# Mutating an antibody against ClpS 2

The target is ATP-dependent Clp protease adapter protein ClpS 2 from Frankliniella fusca, possibly a single domain of it.

Target sequence: MAPAAKTHKAVLQVLQSAKPKLRKAILDNSDRALVYAICEICDNLLRGNIPISESHKVKLRRHRDTIRQLAQRGEGWQVKKKTLEQTGGSFLPLLLTAVASVLPSLFQ

Starting antibody Fv, numbered sequentially along each chain: VH: QVQLLESGGGLVQPGGSLRLSCAASGFTFSSYTMSWVRQAPGKGLEWVSGIFGTTGTTYYADSVKGRFTISRDNSKNTLYLQMNSLRAEDTAVYYCAREEFIGIDPSGLSYWGQGTLVTVSS VL: QSVLTQPPSASGTPGQRVTISCSGSSSNIGRDYVSWYQQLPGTAPKLLIYKDDSRASGVPDRFSGSKSGTSASLAISGLQSEDEADYYCSADDDSLDTFVFGGGTKLTVL

In silico complex, binder last:
Amino acid sequence: MAPAAKTHKAVLQVLQSAKPKLRKAILDNSDRALVYAICEICDNLLRGNIPISESHKVKLRRHRDTIRQLAQRGEGWQVKKKTLEQTGGSFLPLLLTAVASVLPSLFQ
Amino acid sequence: QVQLLESGGGLVQPGGSLRLSCAASGFTFSSYTMSWVRQAPGKGLEWVSGIFGTTGTTYYADSVKGRFTISRDNSKNTLYLQMNSLRAEDTAVYYCAREEFIGIDPSGLSYWGQGTLVTVSS
Amino acid sequence: QSVLTQPPSASGTPGQRVTISCSGSSSNIGRDYVSWYQQLPGTAPKLLIYKDDSRASGVPDRFSGSKSGTSASLAISGLQSEDEADYYCSADDDSLDTFVFGGGTKLTVL
Repeated sequence: MAPAAKTHKAVLQVLQSAKPKLRKAILDNSDRALVYAICEICDNLLRGNIPISESHKVKLRRHRDTIRQLAQRGEGWQVKKKTLEQTGGSFLPLLLTAVASVLPSLFQ
Repeated sequence: QVQLLESGGGLVQPGGSLRLSCAASGFTFSSYTMSWVRQAPGKGLEWVSGIFGTTGTTYYADSVKGRFTISRDNSKNTLYLQMNSLRAEDTAVYYCAREEFIGIDPSGLSYWGQGTLVTVSS
Repeated sequence: QSVLTQPPSASGTPGQRVTISCSGSSSNIGRDYVSWYQQLPGTAPKLLIYKDDSRASGVPDRFSGSKSGTSASLAISGLQSEDEADYYCSADDDSLDTFVFGGGTKLTVL
């Protein structure tokens, strides 16, 4: 897993199980490093670098437009933050649960 | 090595029913999305139906909705297609195929069986 | 119905380069991976190209795929007599929630 995701382990663990109100608060106050950590996970997912289960792939496809927007290169972190704020990060518990199931050391 | 073997094709009258089977081996069957694809004589390929390995969620082409039922038995490594209310236009070779993913995106049908012929005729 | 449009036939002579087009829409080729299949007479289809431009295992590098916008192309260089077959493009379609195939292109090697 990419270095930025490892340095934000505790916050990612909270986002994994956070309910909508807490998740929104965390995302509204997110810095560049947290935003890039989330985007890096999205990019690795799309590249097939994270071997998530079939059931998680099926569920995550419903959020593929948001995941693709976050993974796009050449956009600044503040555009990515706005995308997260507009969606409320609703896909994040599913995404982070799927990643944790195959890379648990990232979340320990 | 991955192998897919269809069976259960044959001659049936319009309005009749038939059940196709596809025996799978050489991979963890329960982890893969499976599809049926058909080809009428002298015609092109038509996707018919698909089923997810873990969730069992099913998808159908409009031409078969309400008449065909895809299912699987993961304990027997077998995919099924129950075909009811058959019409002459359902005459085709029916293939089972395994779907591949890259990340969260389907990327193609990598393995195909040899097909089984269904003929709907008086 | 066929959502992806292919020319019904194509031809070439040995050694030539042939291209086969596949035209779709923003709900399929524009958003999803294109795959290509070869079907020799009397046989099951075989995957040639996946992920728009990646060759399946065992496929010679004279086969190549490309995509631009809502259209895709299969190119065959160094054409050989054994390349005479039907060729199909395919993609997932988000609006139909199905896999869709092109109508097929019969390639004749003259």

Every structure and binding effect here is predicted by computer, not measured at the bench.

## Step 1

Q: Light-chain Arg31, in CDR-L1, forms a salt bridge with target Asp65 and backbone hydrogen bonds with target Arg64 and Arg68, whose charge it shares. Would Arg31Asn upgrade predicted binding?

A: No, a downgrade. No reliable pose emerges. Asparagine removes the repulsion, but the lost salt bridge probably matters more.

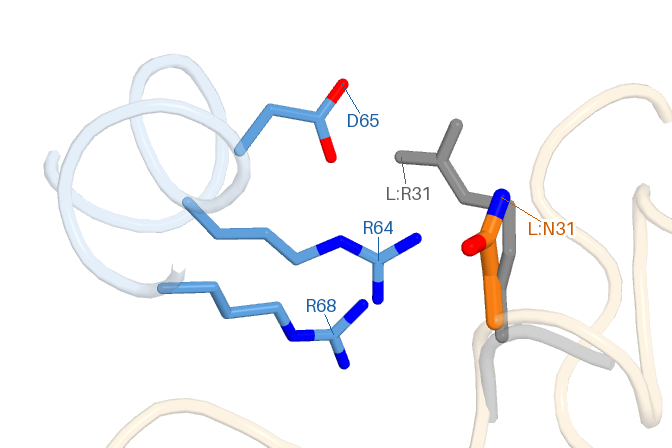
Light-chain Arg31Asn with target Arg64, Asp65 and Arg68; close-ups show the old side chain gray, the new orange and target residues blue. Dashes in these pictures mark polar contacts in a single prediction; the text counts only contacts that most of the models share.

## Step 2

Q: Is light-chain Arg31Ile, replacing that same partner of target Asp65, a weaker or stronger predicted binder?

A: Much weaker, it appears, and the pose is uncertain. A branched hydrocarbon seems ill suited to this charged patch.

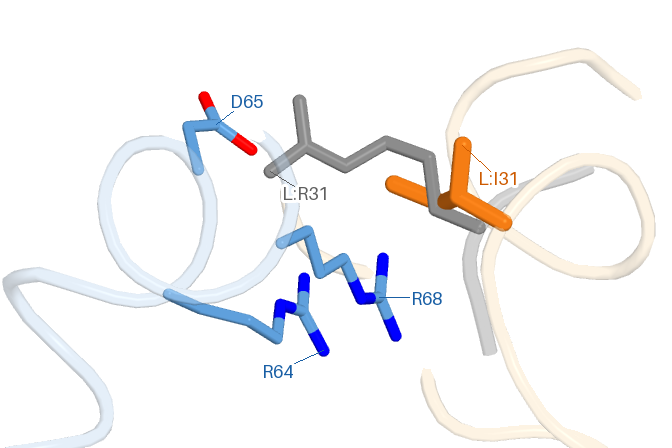
Light-chain Arg31Ile with target Arg64, Asp65 and Arg68.

## Step 3

Q: Heavy-chain Thr55, in CDR-H2, rests against target Ser55. Does Thr55Ala gain or lose predicted affinity?

A: It gains, and becomes the running best. Alanine touches target Val58 as well as Ser55, perhaps because a smaller side chain lets the loop settle closer. Elsewhere, light-chain Asp32 switches its salt bridge from target Arg64 to Arg68, and heavy-chain Asp105 lets go of Arg64.

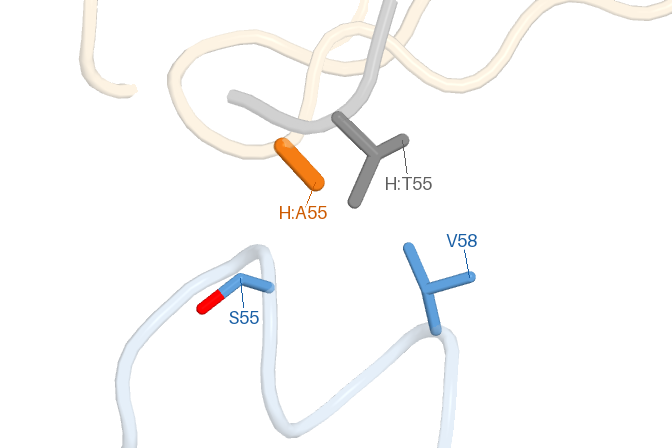
Heavy-chain Thr55Ala with target Ser55 and Val58.

## Step 4

Q: Heavy-chain Ile102, in CDR-H3, grazes target Leu46 and Arg47, while light-chain Arg31 pairs with target Asp65 near Arg68. With Ile102Val and Arg31Thr together, is modelled binding stronger or weaker?

A: Weaker. Valine keeps the light contacts and brushes target Gly48. Threonine makes a backbone hydrogen bond with target Arg68 but no salt bridge. That loss is the likelier cause, though the mutations are not separated.

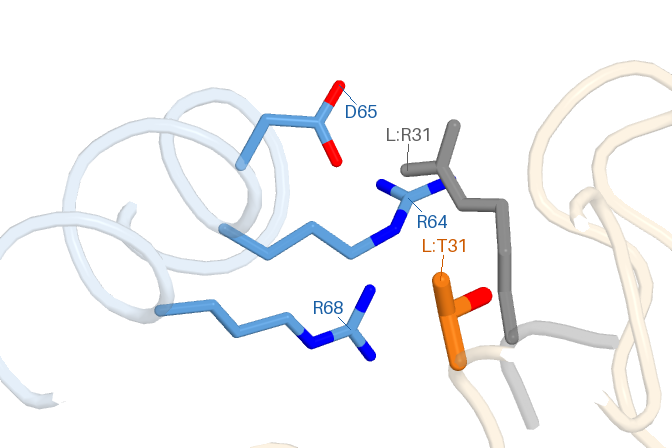
Light-chain Arg31Thr with target Arg64, Asp65 and Arg68.

## Step 5

Q: In the heavy chain, Tyr32 of CDR-H1 skims target Glu54, and Asp105 of CDR-H3 bridges to target Arg61 and Arg68. Does Tyr32Met with Asp105Glu retain, exceed or fall short of the running best's predicted binding?

A: It falls far short, with no trustworthy pose. Glutamate keeps the charge but may reach too far; losing the aromatic ring could equally be responsible.

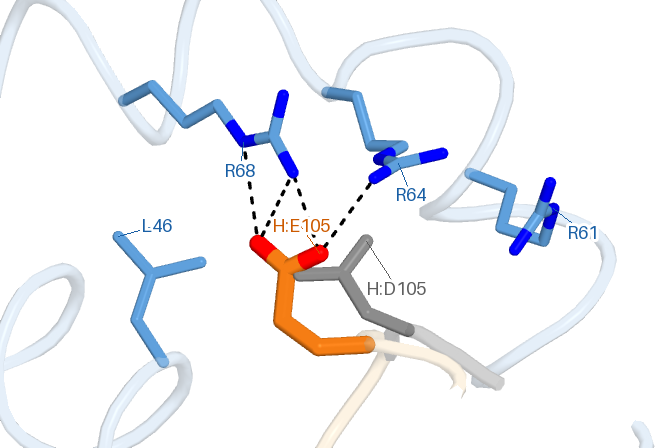
Heavy-chain Asp105Glu with target Leu46, Arg61, Arg64 and Arg68.

## Step 6

Q: Heavy-chain Phe52, in CDR-H2, lies against target Glu54 and Val58. Heavy-chain Ile104, in CDR-H3, nestles among target Leu45, Leu46, Lys57, Leu60, Arg61 and Arg64, with a backbone hydrogen bond to Arg61. Would Phe52Lys plus Ile104Tyr be a predicted upgrade?

A: No, a large downgrade, without a dependable pose. Lysine may cover valine poorly, and tyrosine may overfill the pocket; either could suffice.

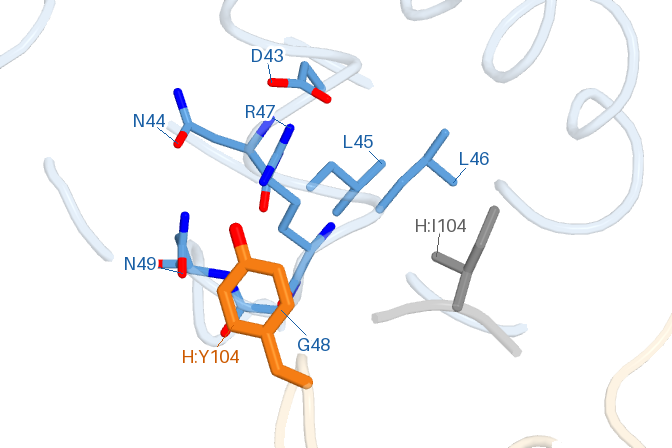
Heavy-chain Ile104Tyr, laid onto the earlier design's pose, with target residues Asp43 through Asn49.

## Step 7

Q: Light-chain Asp94, in CDR-L3, forms a salt bridge with target Arg64. Does Asp94Glu make a weaker or stronger predicted partner?

A: Weaker, it appears. Glutamate loses the bridge and sits near the like-charged target Asp65, although light-chain Asp32 picks up Arg64. The extra methylene seems to misplace the charge.

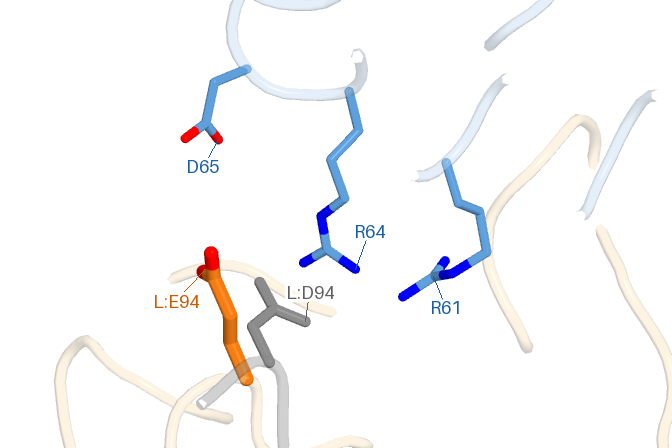
Light-chain Asp94Glu with target Arg61, Arg64 and Asp65.

## Step 8

Q: Heavy-chain Thr57, in CDR-H2, leans on target Val58. Does Thr57Ile gain or lose computed affinity?

A: Neither; it is about conserved, and the running best stands. Isoleucine still touches Val58, while heavy-chain Thr33 loses a backbone hydrogen bond with target Glu54. Extra hydrophobicity here apparently brings no net benefit.

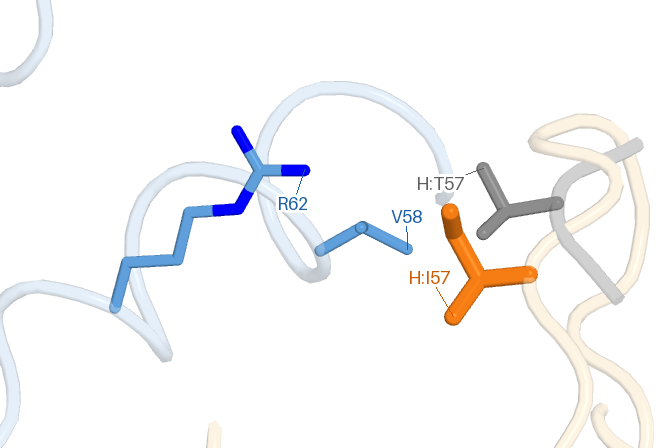
Heavy-chain Thr57Ile with target Val58 and Arg62.

## Step 9

Q: Heavy-chain Tyr32 only skims target Glu54. Is Tyr32Leu alone a stronger or weaker predicted binder than the running best?

A: Far weaker, with no convincing pose. So faint a contact does not explain this. The ring may support the neighbouring loops, which would also fit step 5.

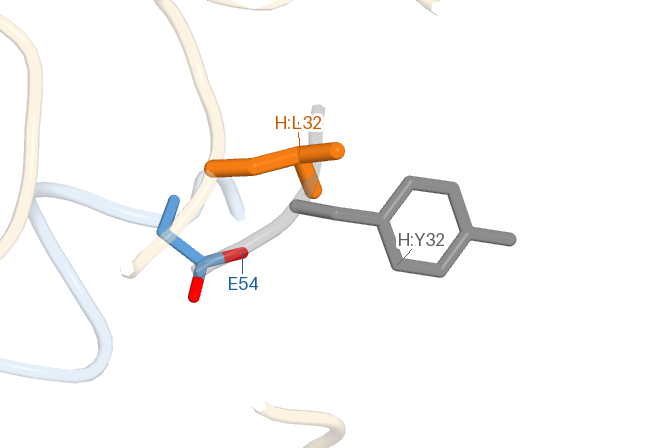
Heavy-chain Tyr32Leu with target Glu54.

## Step 10

Q: Light-chain Arg31 still pairs with target Asp65, close to Arg68. Does Arg31Val retain, exceed or fall short of the running best's modelled binding?

A: It falls far short, and cannot be placed reliably. Asparagine, isoleucine, threonine and valine all lack the positive charge, and the nonpolar ones fare worst, suggesting that both charge and polarity count.

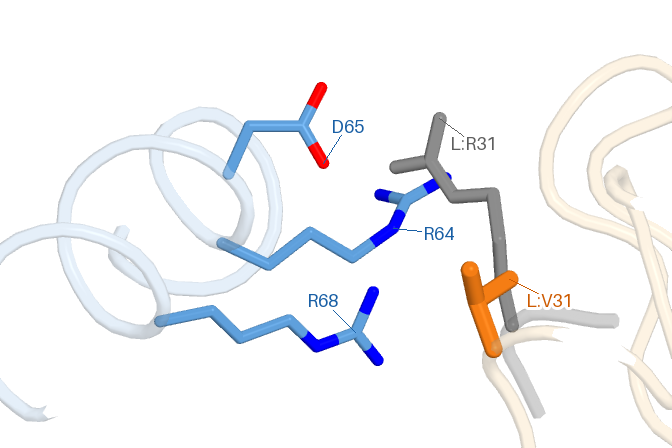
Light-chain Arg31Val with target Arg64, Asp65 and Arg68.

## Step 11

Q: Heavy-chain Phe101, in CDR-H3, lightly touches target Lys57 and Arg61. Suppose we swap in Phe101Leu. Is that an upgrade for predicted binding?

A: No, a steep downgrade, leaving the pose in doubt. The contacts offer little explanation; perhaps the ring braces CDR-H3.

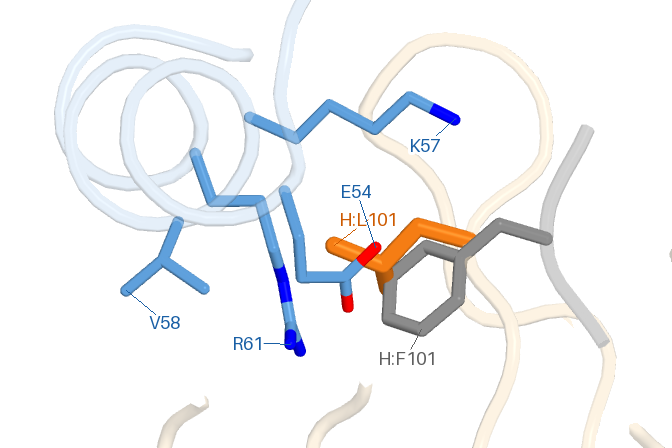
Heavy-chain Phe101Leu with target Glu54, Lys57, Val58 and Arg61.

## Step 12

Q: Heavy-chain Phe52 covers target Glu54 and Val58. Is the Phe52Trp variant expected to be a weaker or stronger partner?

A: Stronger, it appears, and it becomes the running best. Tryptophan keeps those contacts and extends to target Lys57 and Arg61, while heavy-chain Gly103 gains a backbone hydrogen bond with Lys57. The broader ring probably covers more of the helix, including the hydrocarbon stems of its long side chains.

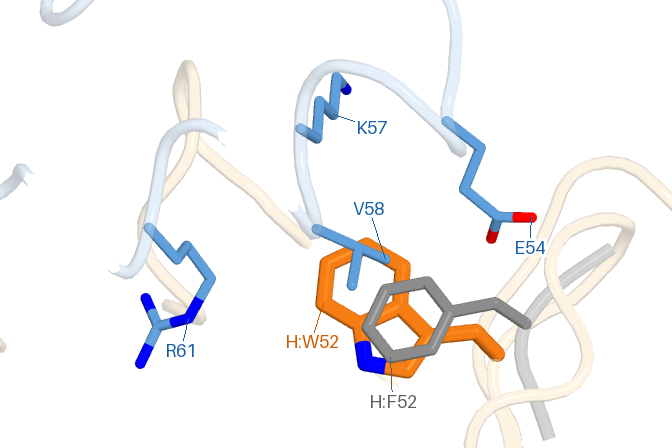
Heavy-chain Phe52Trp with target Glu54, Lys57, Val58 and Arg61.

## Step 13

Q: In heavy-chain CDR-H3, Gly103 hydrogen-bonds to target Lys57, and Ile104 fills the pocket lined by target Leu45, Leu46 and Leu60. Does Gly103Thr with Ile104Tyr gain or lose predicted affinity?

A: It loses a great deal, and no credible pose remains. Threonine may restrict a turn that needs glycine, and tyrosine may again be too bulky. Neither is tested alone.

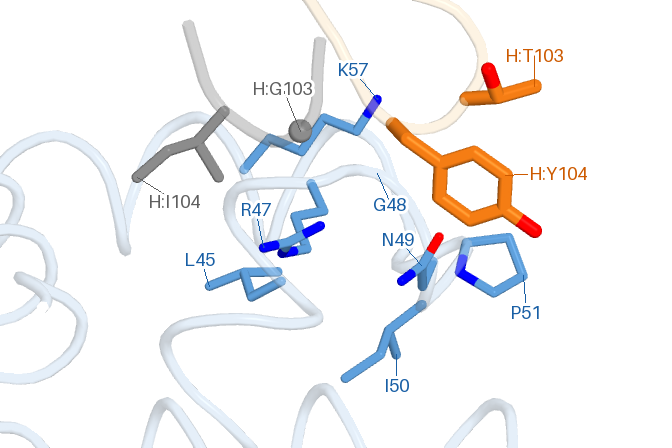
Heavy-chain Gly103Thr and Ile104Tyr, laid onto the earlier design's pose, with target Leu45, Arg47, Gly48, Asn49, Ile50, Pro51 and Lys57.

## Step 14

Q: Heavy-chain Gly53, in CDR-H2, makes a backbone hydrogen bond with target Glu54, and heavy-chain Ile104 occupies the leucine pocket. Is Gly53Asn with Ile104Asp a stronger or weaker predicted binder?

A: Much weaker, with an unresolved pose. Burying a charge among leucines is usually costly, and asparagine might distort CDR-H2. The blame cannot be divided.

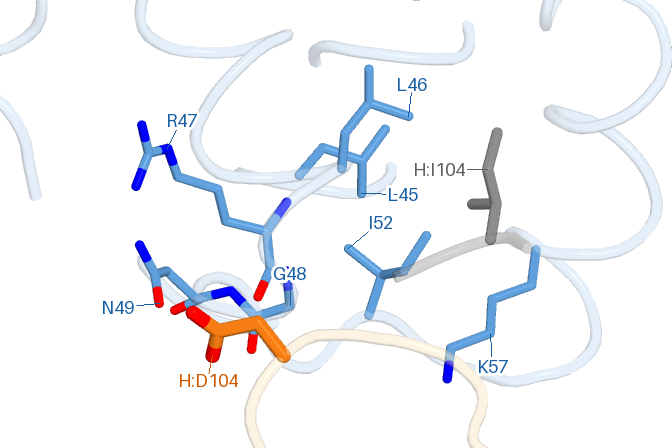
Heavy-chain Ile104Asp, laid onto the earlier design's pose, with target Leu45, Leu46, Arg47, Gly48, Asn49, Ile52 and Lys57.

## Step 15

Q: Heavy-chain Thr54, in CDR-H2, hydrogen-bonds to target Glu54 through both backbone and side chain. Does Thr54Trp retain, exceed or fall short of the running best's computed binding?

A: It falls far short, and no firm pose is found. Tryptophan removes the hydroxyl and probably crowds the loop that cradles the glutamate.

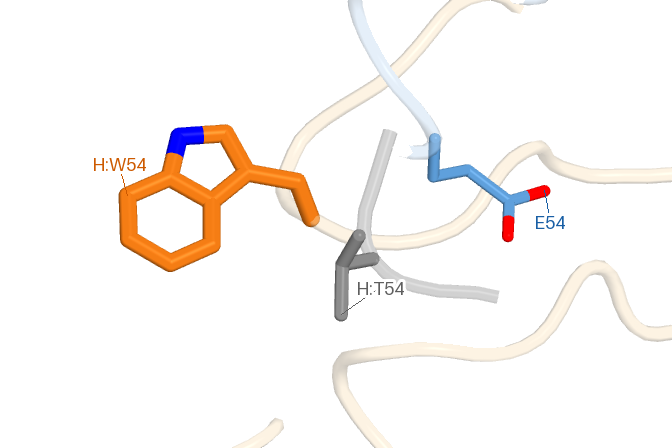
Heavy-chain Thr54Trp with target Glu54.

## Step 16

Q: Heavy-chain Glu99, in CDR-H3, has no consistent target contact, while light-chain Asp32, in CDR-L1, forms a salt bridge with target Arg68. Would Glu99Met plus Asp32Asn upgrade predicted binding?

A: Yes, an upgrade, and both are kept. Methionine makes no lasting target contact either. Asparagine holds Arg68 by a hydrogen bond, and light-chain Arg31 no longer sits close to that like charge. Easing this repulsion or improving packing within the antibody might help, but neither mutation can be credited alone.

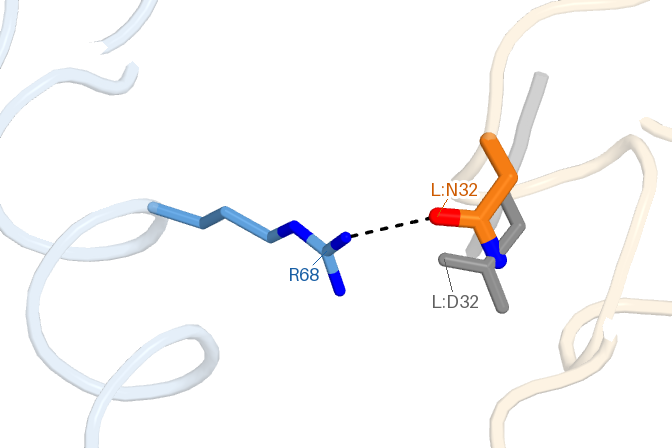
Light-chain Asp32Asn with target Arg68.

## The overall best design

The best design carries heavy-chain Phe52Trp, Thr55Ala and Glu99Met with light-chain Asp32Asn. It is predicted to bind far better than the start, with a confidently modelled interface.

Final sequence: VH: QVQLLESGGGLVQPGGSLRLSCAASGFTFSSYTMSWVRQAPGKGLEWVSGIWGTAGTTYYADSVKGRFTISRDNSKNTLYLQMNSLRAEDTAVYYCARMEFIGIDPSGLSYWGQGTLVTVSS VL: QSVLTQPPSASGTPGQRVTISCSGSSSNIGRNYVSWYQQLPGTAPKLLIYKDDSRASGVPDRFSGSKSGTSASLAISGLQSEDEADYYCSADDDSLDTFVFGGGTKLTVL

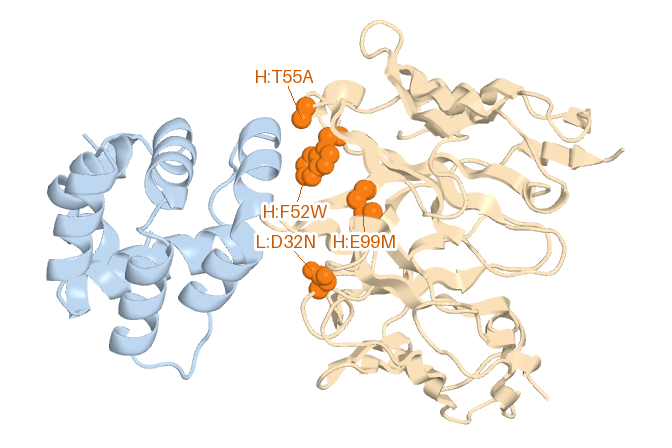
The final complex, with the target pale blue, the binder pale orange and side chains that differ from the start as orange spheres.

## What this target wants

The predictions favor an aliphatic anchor, heavy-chain Ile104, in the pocket of target Leu45, Leu46 and Leu60, and a broad aromatic, heavy-chain Trp52, across target Glu54, Lys57, Val58 and Arg61. Small heavy-chain residues complete the fit: Gly53 and Thr54 hydrogen-bond to target Glu54, Gly103 bonds to target Lys57, and alanine is preferred over threonine at position 55.

The target's Arg61, Arg64 and Arg68 are met by short acids: heavy-chain Asp105 and light-chain Asp92 and Asp94. Light-chain Arg31 supplies the positive charge for target Asp65, while neutral light-chain Asn32 suffices beside Arg68, at least alongside heavy-chain Met99.

The predictions argue against uncharged residues at light-chain 31, a longer acid at light-chain 94, bulk at heavy-chain 54, and leucine in place of the rings of heavy-chain Tyr32 and Phe101, however little these touch the target. Tyrosine or aspartate at heavy-chain 104 also looks unfavorable, though that evidence comes only from paired mutations.